The target is an HTH asnC-type domain-containing protein from Pseudomonadota.

Target sequence: MNDLDRTDLKILRELAQDGRLGWRELAERINLTLTPTLRRVRRLEEEGYIQGYAARLDEGRLAGRMIAFVSVTLASQAEDVISRFEEQIALAPEVMSCFLMTGDADYSLRVVVRDLDDYHQFLTRTLTRIPGVAHIKSSFALKSILQRNAPPL

Starting minibinder sequence: HLFKVKKIVIFIYPADEPDLYNALIYYFVDEDDLVLEVDVYYIPKEEAEEYIKEAKENDDEFYEDLEQ

Co-folded model of the target and the binder:
């Protein structure tokens, strides 16, 4: 990125590992005083490189240990069908991500539930009730190997 | 090879769209009742009846509600 220097990247790396890092401690790690450190952090936030700060939560203990990867095919590519599907997905708290895809299916979802009965309820009460869905195919993660929270910096 | 389908469970019930049915097909590996895959199709009544007929012929477990 032409707008980011080495110090900016170091700030991003430090905050990606610990978003509760104190500004004085951050300043020490990047070899600046407090004021120029805060000015850089504010600019990174204003320019959207830092989109916010949030706790990292234990998904399995809080939401469930069954992860479904769900492919959804719509009956048509009409704009209103697409918009309605996306609106309904945004309201479903079980859906942890949703991507419009270039492959055979139109969407790929990552869905977290407690167990198979809970997934059945999600299908029958939520996903199959969305207008315009033509086909759903679900597979389940056997093991979570790796999930990164920050890009390479 | 690593996973072989040993058990199929089928749910069929009316969809919100008239004259269509949801068909939910669960594929299990026999050992530990591990779910391998779940497919959902939207089918007319005659196709739903064919799924039920095939489930009976294959001795698959099924649950159906063809009311309306």
């Amino acid at each position: 990125m032409n707008d980011l220097d080495r110090t900016d990247l170091k700030i991003l790396r430090e905050l990606a590992q610990d978003g509760r890092l104190g500004w004085r401690e951050l300043a020490e790690r990047i070899n600046l005083t407090l004021t120029p450190t805060l000015r850089r952090v504010r600019r990174l936030e204003e320019e959207g490189y830092i989109q916010g700060y949030a706790a990292r939560l234990d998904e399995g203990r809080l939401a469930g240990r069954m992860i479904a990867f769900v492919s959804v095919t719509l009956a048509s590519q009409a704009e209103d069908v697409i918009s309605r599907f996306e609106e309904q997905i945004a309201l479903a708290p079980e859906v942890m991500s949703c991507f419009l895809m270039t492959g055979d299916a139109d969407y790929s979802l990552r869905v977290v539930v407690r167990d198979l009965d809970d997934y059945h309820q999600f299908l029958t009460r939520t996903l199959t009730r969305i207008p315009g869905v033509a086909h759903i195919k679900s597979s389940f993660a056997l093991k979570s190997i790796l999930q990164r929270n920050a890009p390479p910096l | 090879h690593l996973f072989k389908v040993k058990k199929i469970v089928i749910f069929i019930y009316p969809a919100d769209e008239p004259d269509l049915y949801n068909a939910l097909i669960y594929y299990f590996v026999d050992e530990d009742d591990l779910v391998l895959e779940v497919d959902v199709y939207y089918i007319p009544k005659e196709e739903a009846e064919e799924y039920i007929k095939e489930a009976k012929e294959n001795d698959d477990e099924f649950y159906e509600d063809l009311e309306q």

All structures and changes in binding described here are computed predictions, and none has been measured.

The starting design serves as the first template. Its third strand carries Glu37, which forms a salt bridge with target Lys137, and Val40, which rests against target Leu123 and Ile136. Would a candidate with E37Y and V40I be expected to beat it?

Probably not; it is predicted to fall far short. Ile40 keeps valine's contacts and reaches target Thr128, but Tyr37 only grazes the target. Losing the charge pair may contribute, though the mutations are not tested separately.

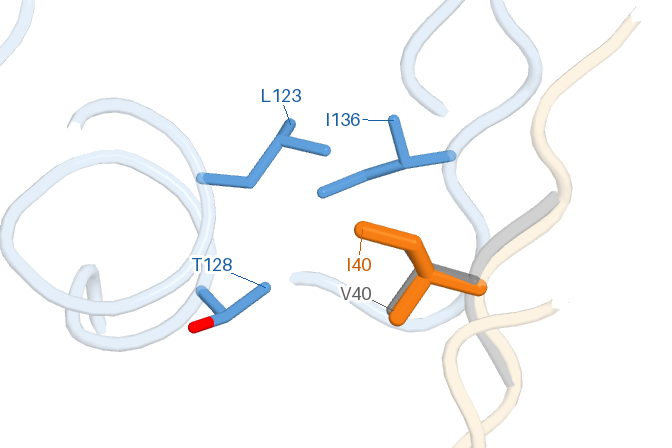
V40I beside target Leu123, Thr128 and Ile136, with the old side chain gray, the new one orange and target residues blue. Only one of the repeated predictions is pictured each time, with dashes for its possible hydrogen bonds; the discussion ignores those that don't recur across predictions.

Binder Phe3, Phe11, Tyr13 and Leu24 touch target Leu142, His120, Thr124 and Leu123, respectively. How does predicted affinity respond to F3W, F11I, Y13F and L24K?

It falls sharply. The candidate cannot be placed reliably on the target, so its contacts are unknown. A charged lysine facing a hydrophobic leucine is one plausible cost.

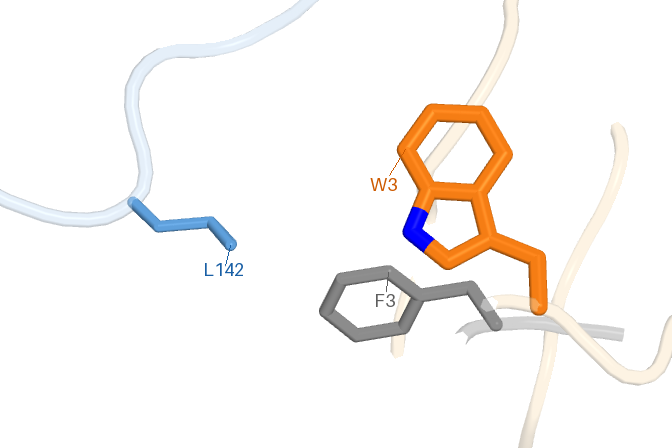
F3W near target Leu142, with the candidate laid onto the template's pose.

Do F11Y and Y13E, replacing the first-strand rings that meet target His120 and Thr124, improve predicted binding?

No; it is neither better nor worse, and the template stays. Tyr11 still lies against His120, while Glu13 hydrogen-bonds to it and keeps touching Thr124. Elsewhere, binder Tyr42 gains a backbone hydrogen bond to target Ala134 but loses its bond to target Thr128, so gains and losses may cancel.

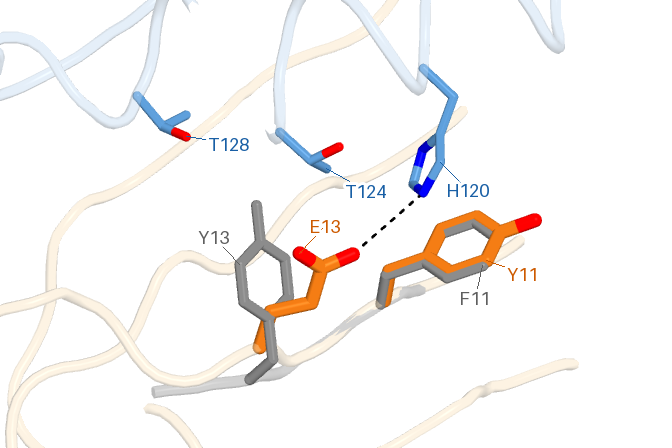
Y13E and F11Y with target His120, Thr124 and Thr128.

Binder Leu36 only brushes target Ser138 to Phe140, while its neighbor Glu37 pairs with target Lys137. If built, would a candidate with L36K and E37R outbind the template?

Probably not; predicted binding is weaker. Both new side chains make little contact, and the salt bridge disappears. Added positive charge seems a poor match for a target strand that already carries a lysine.

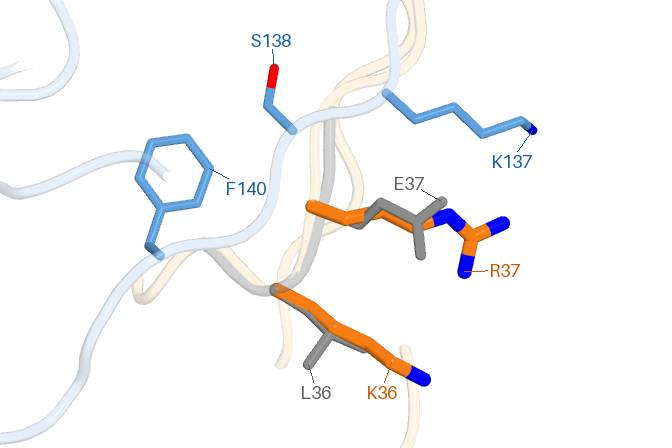
E37R and L36K with target Lys137, Ser138 and Phe140.

Binder Tyr27, in the second strand, has no consistent target contact. Tyr42, in the third, hydrogen-bonds to the backbone of target Thr128 and lies against Thr128, Val133 and Ala134. What happens to predicted affinity with Y27R and Y42I?

It rises, and this candidate becomes the template. Ile42 touches Val133 and Ala134 and forms a backbone hydrogen bond with the latter. Binder Asp39 also gains a hydrogen bond to target His135 and a salt bridge to target Lys137. Isoleucine favors strand geometry and may help the two proteins pair edge to edge. Arg27 sits near the like-charged Lys137, and its share in the result is unknown.

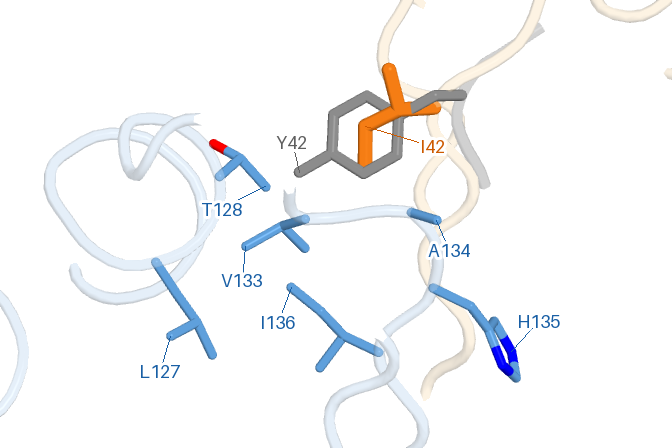
Y42I with target Leu127, Thr128 and Val133 to Ile136.

In this template, Phe28 touches target Leu116, Glu37 pairs with target Lys137, Val40 meets target Leu123 and Ile136, and Ile42 meets target Val133 and Ala134. Are F28V, E37I, V40W and I42W a predicted improvement?

No, a large regression. Val28 loses Leu116, and Ile37 cannot form a salt bridge. Trp40 spreads along the target strand but leaves Leu123, while Trp42 loses the backbone bond to Ala134. The bulky rings may disturb the close fit between strands.

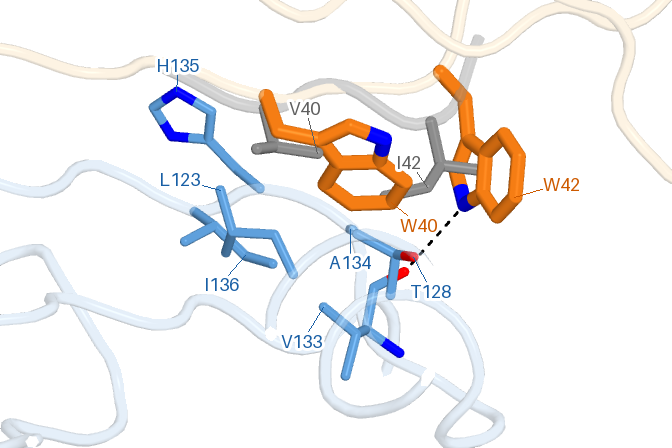
V40W and I42W with target Leu123, Thr128 and Val133 to Ile136.

Binder Val35, in a loop, sits against target Leu116 and Phe140, and Tyr41 lies on target His135. Should V35M with Y41L beat the template?

Probably not; the candidate is expected to bind far more weakly. Both new residues keep the same partners, although binder Asp39 loses its hydrogen bond to His135. The contacts do little to explain so large a drop.

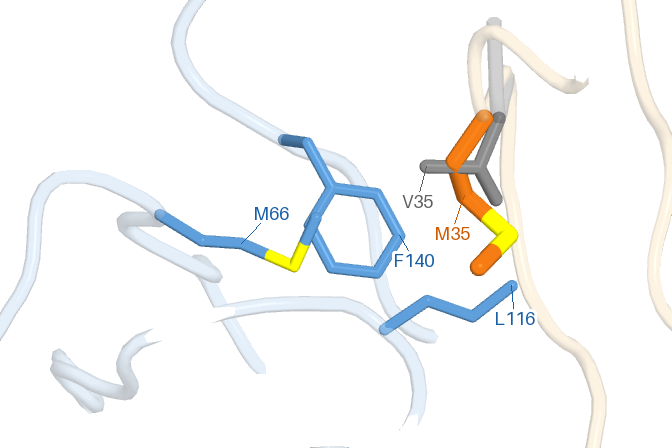
V35M with target Met66, Leu116 and Phe140.

Binder Phe11 rests on target His120, and Leu36 skims target Ser138 to Phe140. What change in predicted affinity follows F11Y and L36N?

It holds steady, and the template is retained. Tyr11 preserves the ring contact, and Asn36 is as peripheral as leucine was, which probably explains why a polar residue is tolerated there.

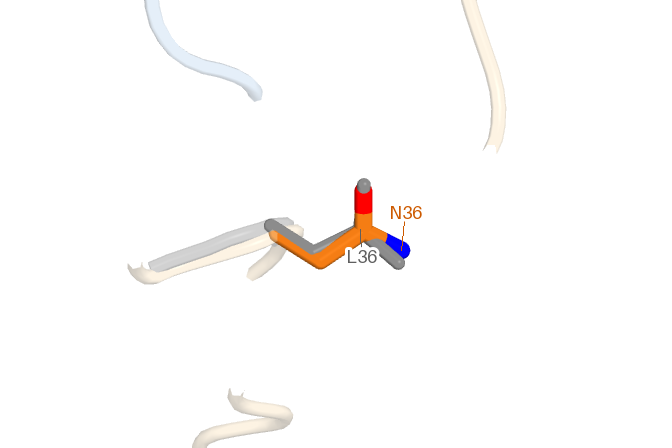
L36N, with no target residue near enough to be drawn.

Do E37P and I42H improve modelled binding, given that binder Glu37 pairs with target Lys137 and Ile42 touches target Val133 and Ala134?

No, it becomes much worse. Pro37 touches Lys137 without pairing charges, and His42 hydrogen-bonds to the Val133 backbone but no longer nestles against that residue. Proline also lacks a backbone NH and tends to distort strands, a possible further cost.

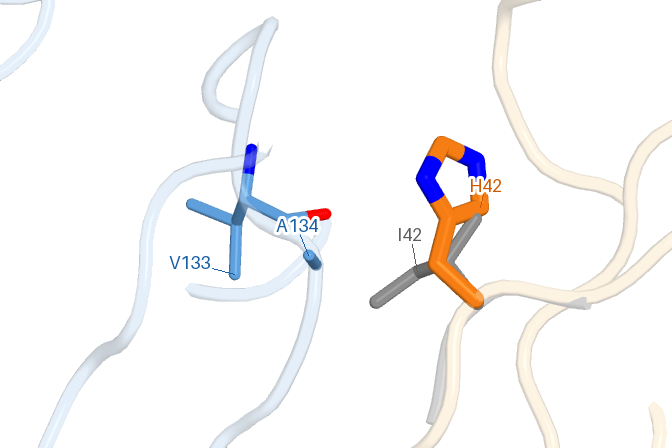
I42H with target Val133 and Ala134.

Binder Val38 makes a backbone hydrogen bond with target Ser138 and leans on target Phe140, while Tyr41 covers target His135. Would V38K with Y41L be likely to outdo the template?

No; it is predicted to trail badly, and no dependable bound arrangement emerges. Lysine may be ill suited to the hydrophobic surroundings of Phe140, but Y41L also appeared in an earlier large loss and could share the blame.

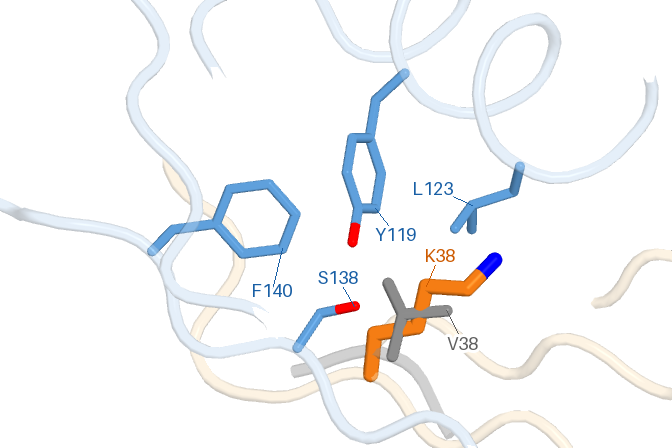
V38K with target Tyr119, Leu123, Ser138 and Phe140.

Binder Phe11 touches target His120, Leu36 is peripheral, Asp39 bonds to target His135 and Lys137, and Ile42 meets target Val133 and Ala134. Where do F11L, L36N, D39S and I42M take predicted affinity?

Downward. Leu11 hardly reaches His120, Ser39 loses both of aspartate's polar interactions, and Met42 keeps only the backbone bond to Ala134. The decline probably reflects some combination of these losses.

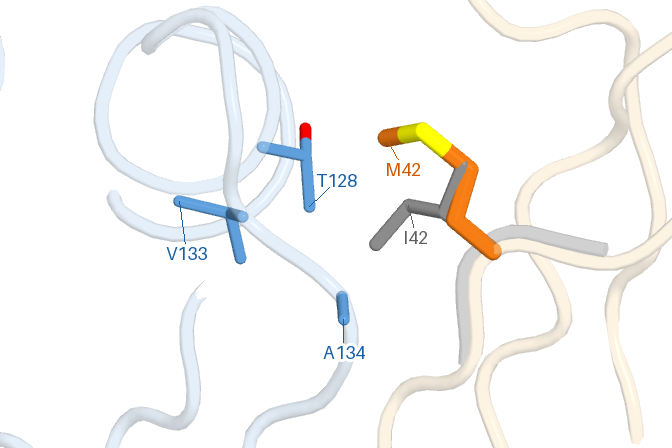
I42M with target Thr128, Val133 and Ala134.

Binder Phe3 touches target Leu142, loop residue Asp16 pairs with target Arg129, Val40 contacts target Leu123 and Ile136, and Tyr41 meets target His135. Does a candidate with F3Y, D16Y, V40R and Y41N improve on the template?

No, the prediction is a steep regression. Tyr3 keeps its contact, but Tyr16 trades the salt bridge for a contact with target Pro131. Arg40 leaves Leu123 and bonds to the backbone of target Val133 and Ala134, while Asn41 bonds to His135. These hydrogen bonds apparently cannot repay the lost hydrophobic contact and charge pair.

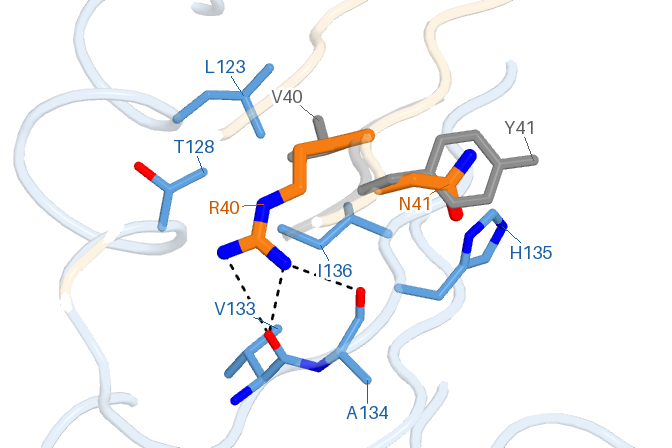
V40R and Y41N with target Leu123, Thr128 and Val133 to Ile136.

Binder Phe11 meets target His120, Val35 meets target Leu116 and Phe140, Glu37 pairs with target Lys137, and Tyr41 lies on target His135. Assuming F11L, V35A, E37D and Y41K were built together, would they beat the template?

Probably not; weaker binding is predicted. Ala35 and Lys41 keep their partners, but Leu11 again makes scant contact, and neither Asp37 nor binder Asp39 pairs with Lys137. The nearby Lys41 might compete for the acidic side chains.

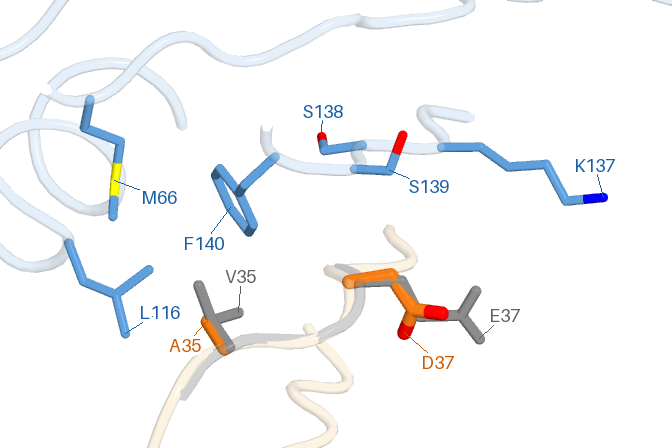
V35A and E37D with target Met66, Leu116 and Lys137 to Phe140.

Binder Asp19 in a loop, Glu50 in the helix and Phe62 in the fourth strand make no lasting target contact, whereas Glu37 pairs with target Lys137. How do D19G, E37D, E50R and F62L affect predicted affinity?

It increases, making this candidate the template. Here Asp37 does form the salt bridge, so aspartate's behavior seems to depend on the accompanying mutations. The other new residues stay off the target, and binder Tyr13 loses target Thr124. The contacts leave the gain unexplained; an effect on the binder's own fold is possible.

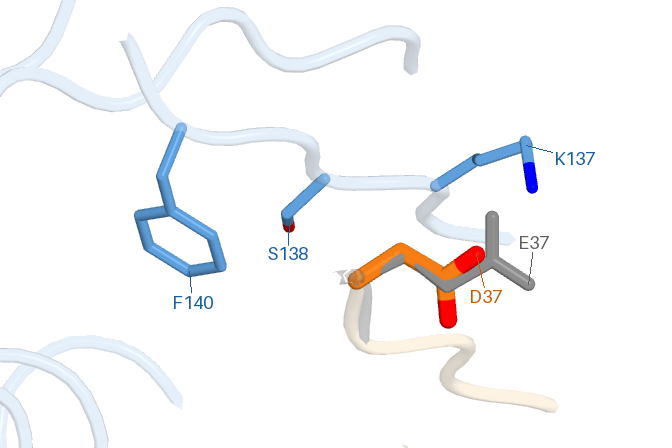
E37D with target Lys137, Ser138 and Phe140.

Binder Phe3 touches target Leu142, Leu24 touches target Leu123, Leu36 is marginal, and Asp39 bonds to target His135 and Lys137. Is predicted binding improved by F3H, L24F, L36F and D39G?

No, it drops heavily. Phe24 adds contacts with target His120, Thr124 and Thr128, and Phe36 stays marginal, but His3 loses Leu142 and Gly39 gives up both polar partners. Glycine may also loosen the pairing strand.

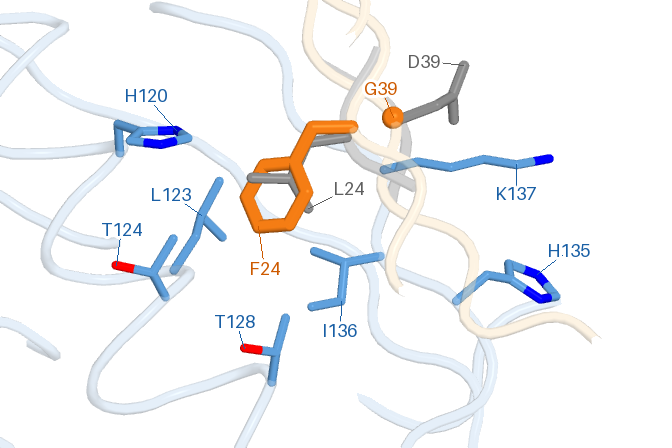
L24F and D39G with target His120, Leu123, Thr124, Thr128 and His135 to Lys137.

Binder Val38 contacts target Ser138 and Phe140, while helix residue Lys45 has no regular target partner. Would V38T with K45L be expected to surpass the template?

Probably not; they are predicted to be even, so the template stands. Thr38 keeps valine's contacts and adds a hydrogen bond to Ser138, and Leu45 stays clear of the target. Threonine's valine-like shape probably preserves the fit.

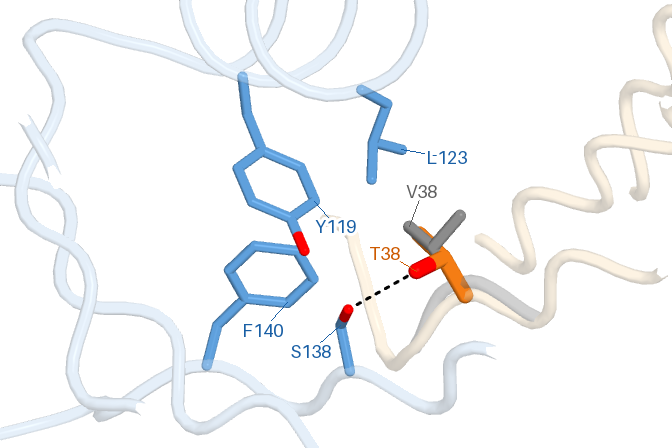
V38T with target Tyr119, Leu123, Ser138 and Phe140.

Binder Phe11 touches target His120, Val38 meets target Ser138 and Phe140, Val40 meets target Leu123 and Ile136, and Tyr41 covers target His135. What is the predicted effect on affinity of F11Y, V38Y, V40L and Y41F?

It plunges. Phe41 keeps His135, but Leu40 leaves Leu123. Tyr38 reaches into the target helix and hydrogen-bonds to His120, while binder Tyr11 and Tyr26 lose His120 and Phe28 loses target Leu116. Since F11Y appeared in neutral candidates, crowding by Tyr38 is a likelier cause.

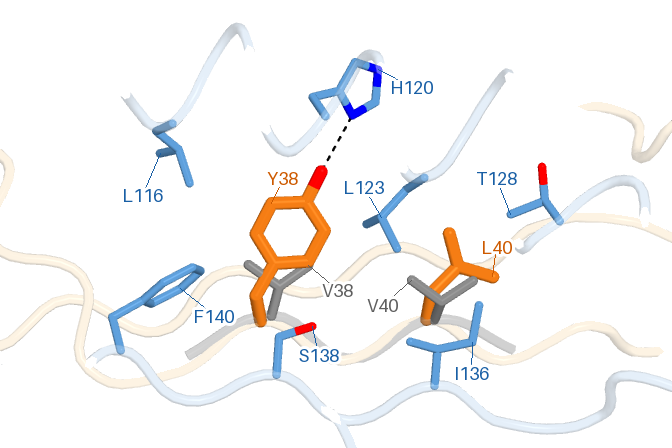
V38Y and V40L with target Leu116, His120, Leu123, Thr128, Ile136, Ser138 and Phe140.

The best design carries D19G, Y27R, E37D, Y42I, E50R and F62L. It has a confidently modelled interface and is predicted to bind far better than the starting design.

Final sequence: HLFKVKKIVIFIYPADEPGLYNALIYRFVDEDDLVLDVDVYIIPKEEAERYIKEAKENDDELYEDLEQ

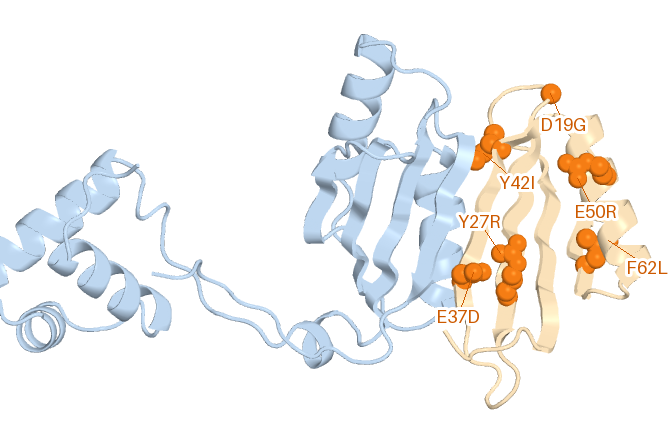
The final complex, with the target pale blue, the binder pale orange and side chains that differ from the start as orange spheres.

The predictions favor a binder strand that pairs with the target's edge, through backbone hydrogen bonds from binder positions 38, 40 and 42 to target Ser138, Ile136 and Ala134. Compact, beta-branched side chains suit these positions: valine or threonine at 38, valine at 40 and isoleucine at 42. Between them, acidic residues at 37 and 39 complement target Lys137, and Tyr41 covers target His135.

Around that strand, the favored design keeps binder Phe11 (or tyrosine), Leu24, Tyr26 and Phe28 against the target helix bearing Leu116, His120 and Leu123. Binder Val35 meets target Leu116 and Phe140, Phe3 and Leu34 meet target Leu142, and Asp16 pairs with target Arg129. Position 36 appears more permissive.

Although the mutations were always tested in groups, the predictions argue against large rings or positive charges at 38 and 40, proline or glycine in the pairing strand, and removing the acids that face Lys137. Extra contacts are not favored when they displace those already holding the interface together.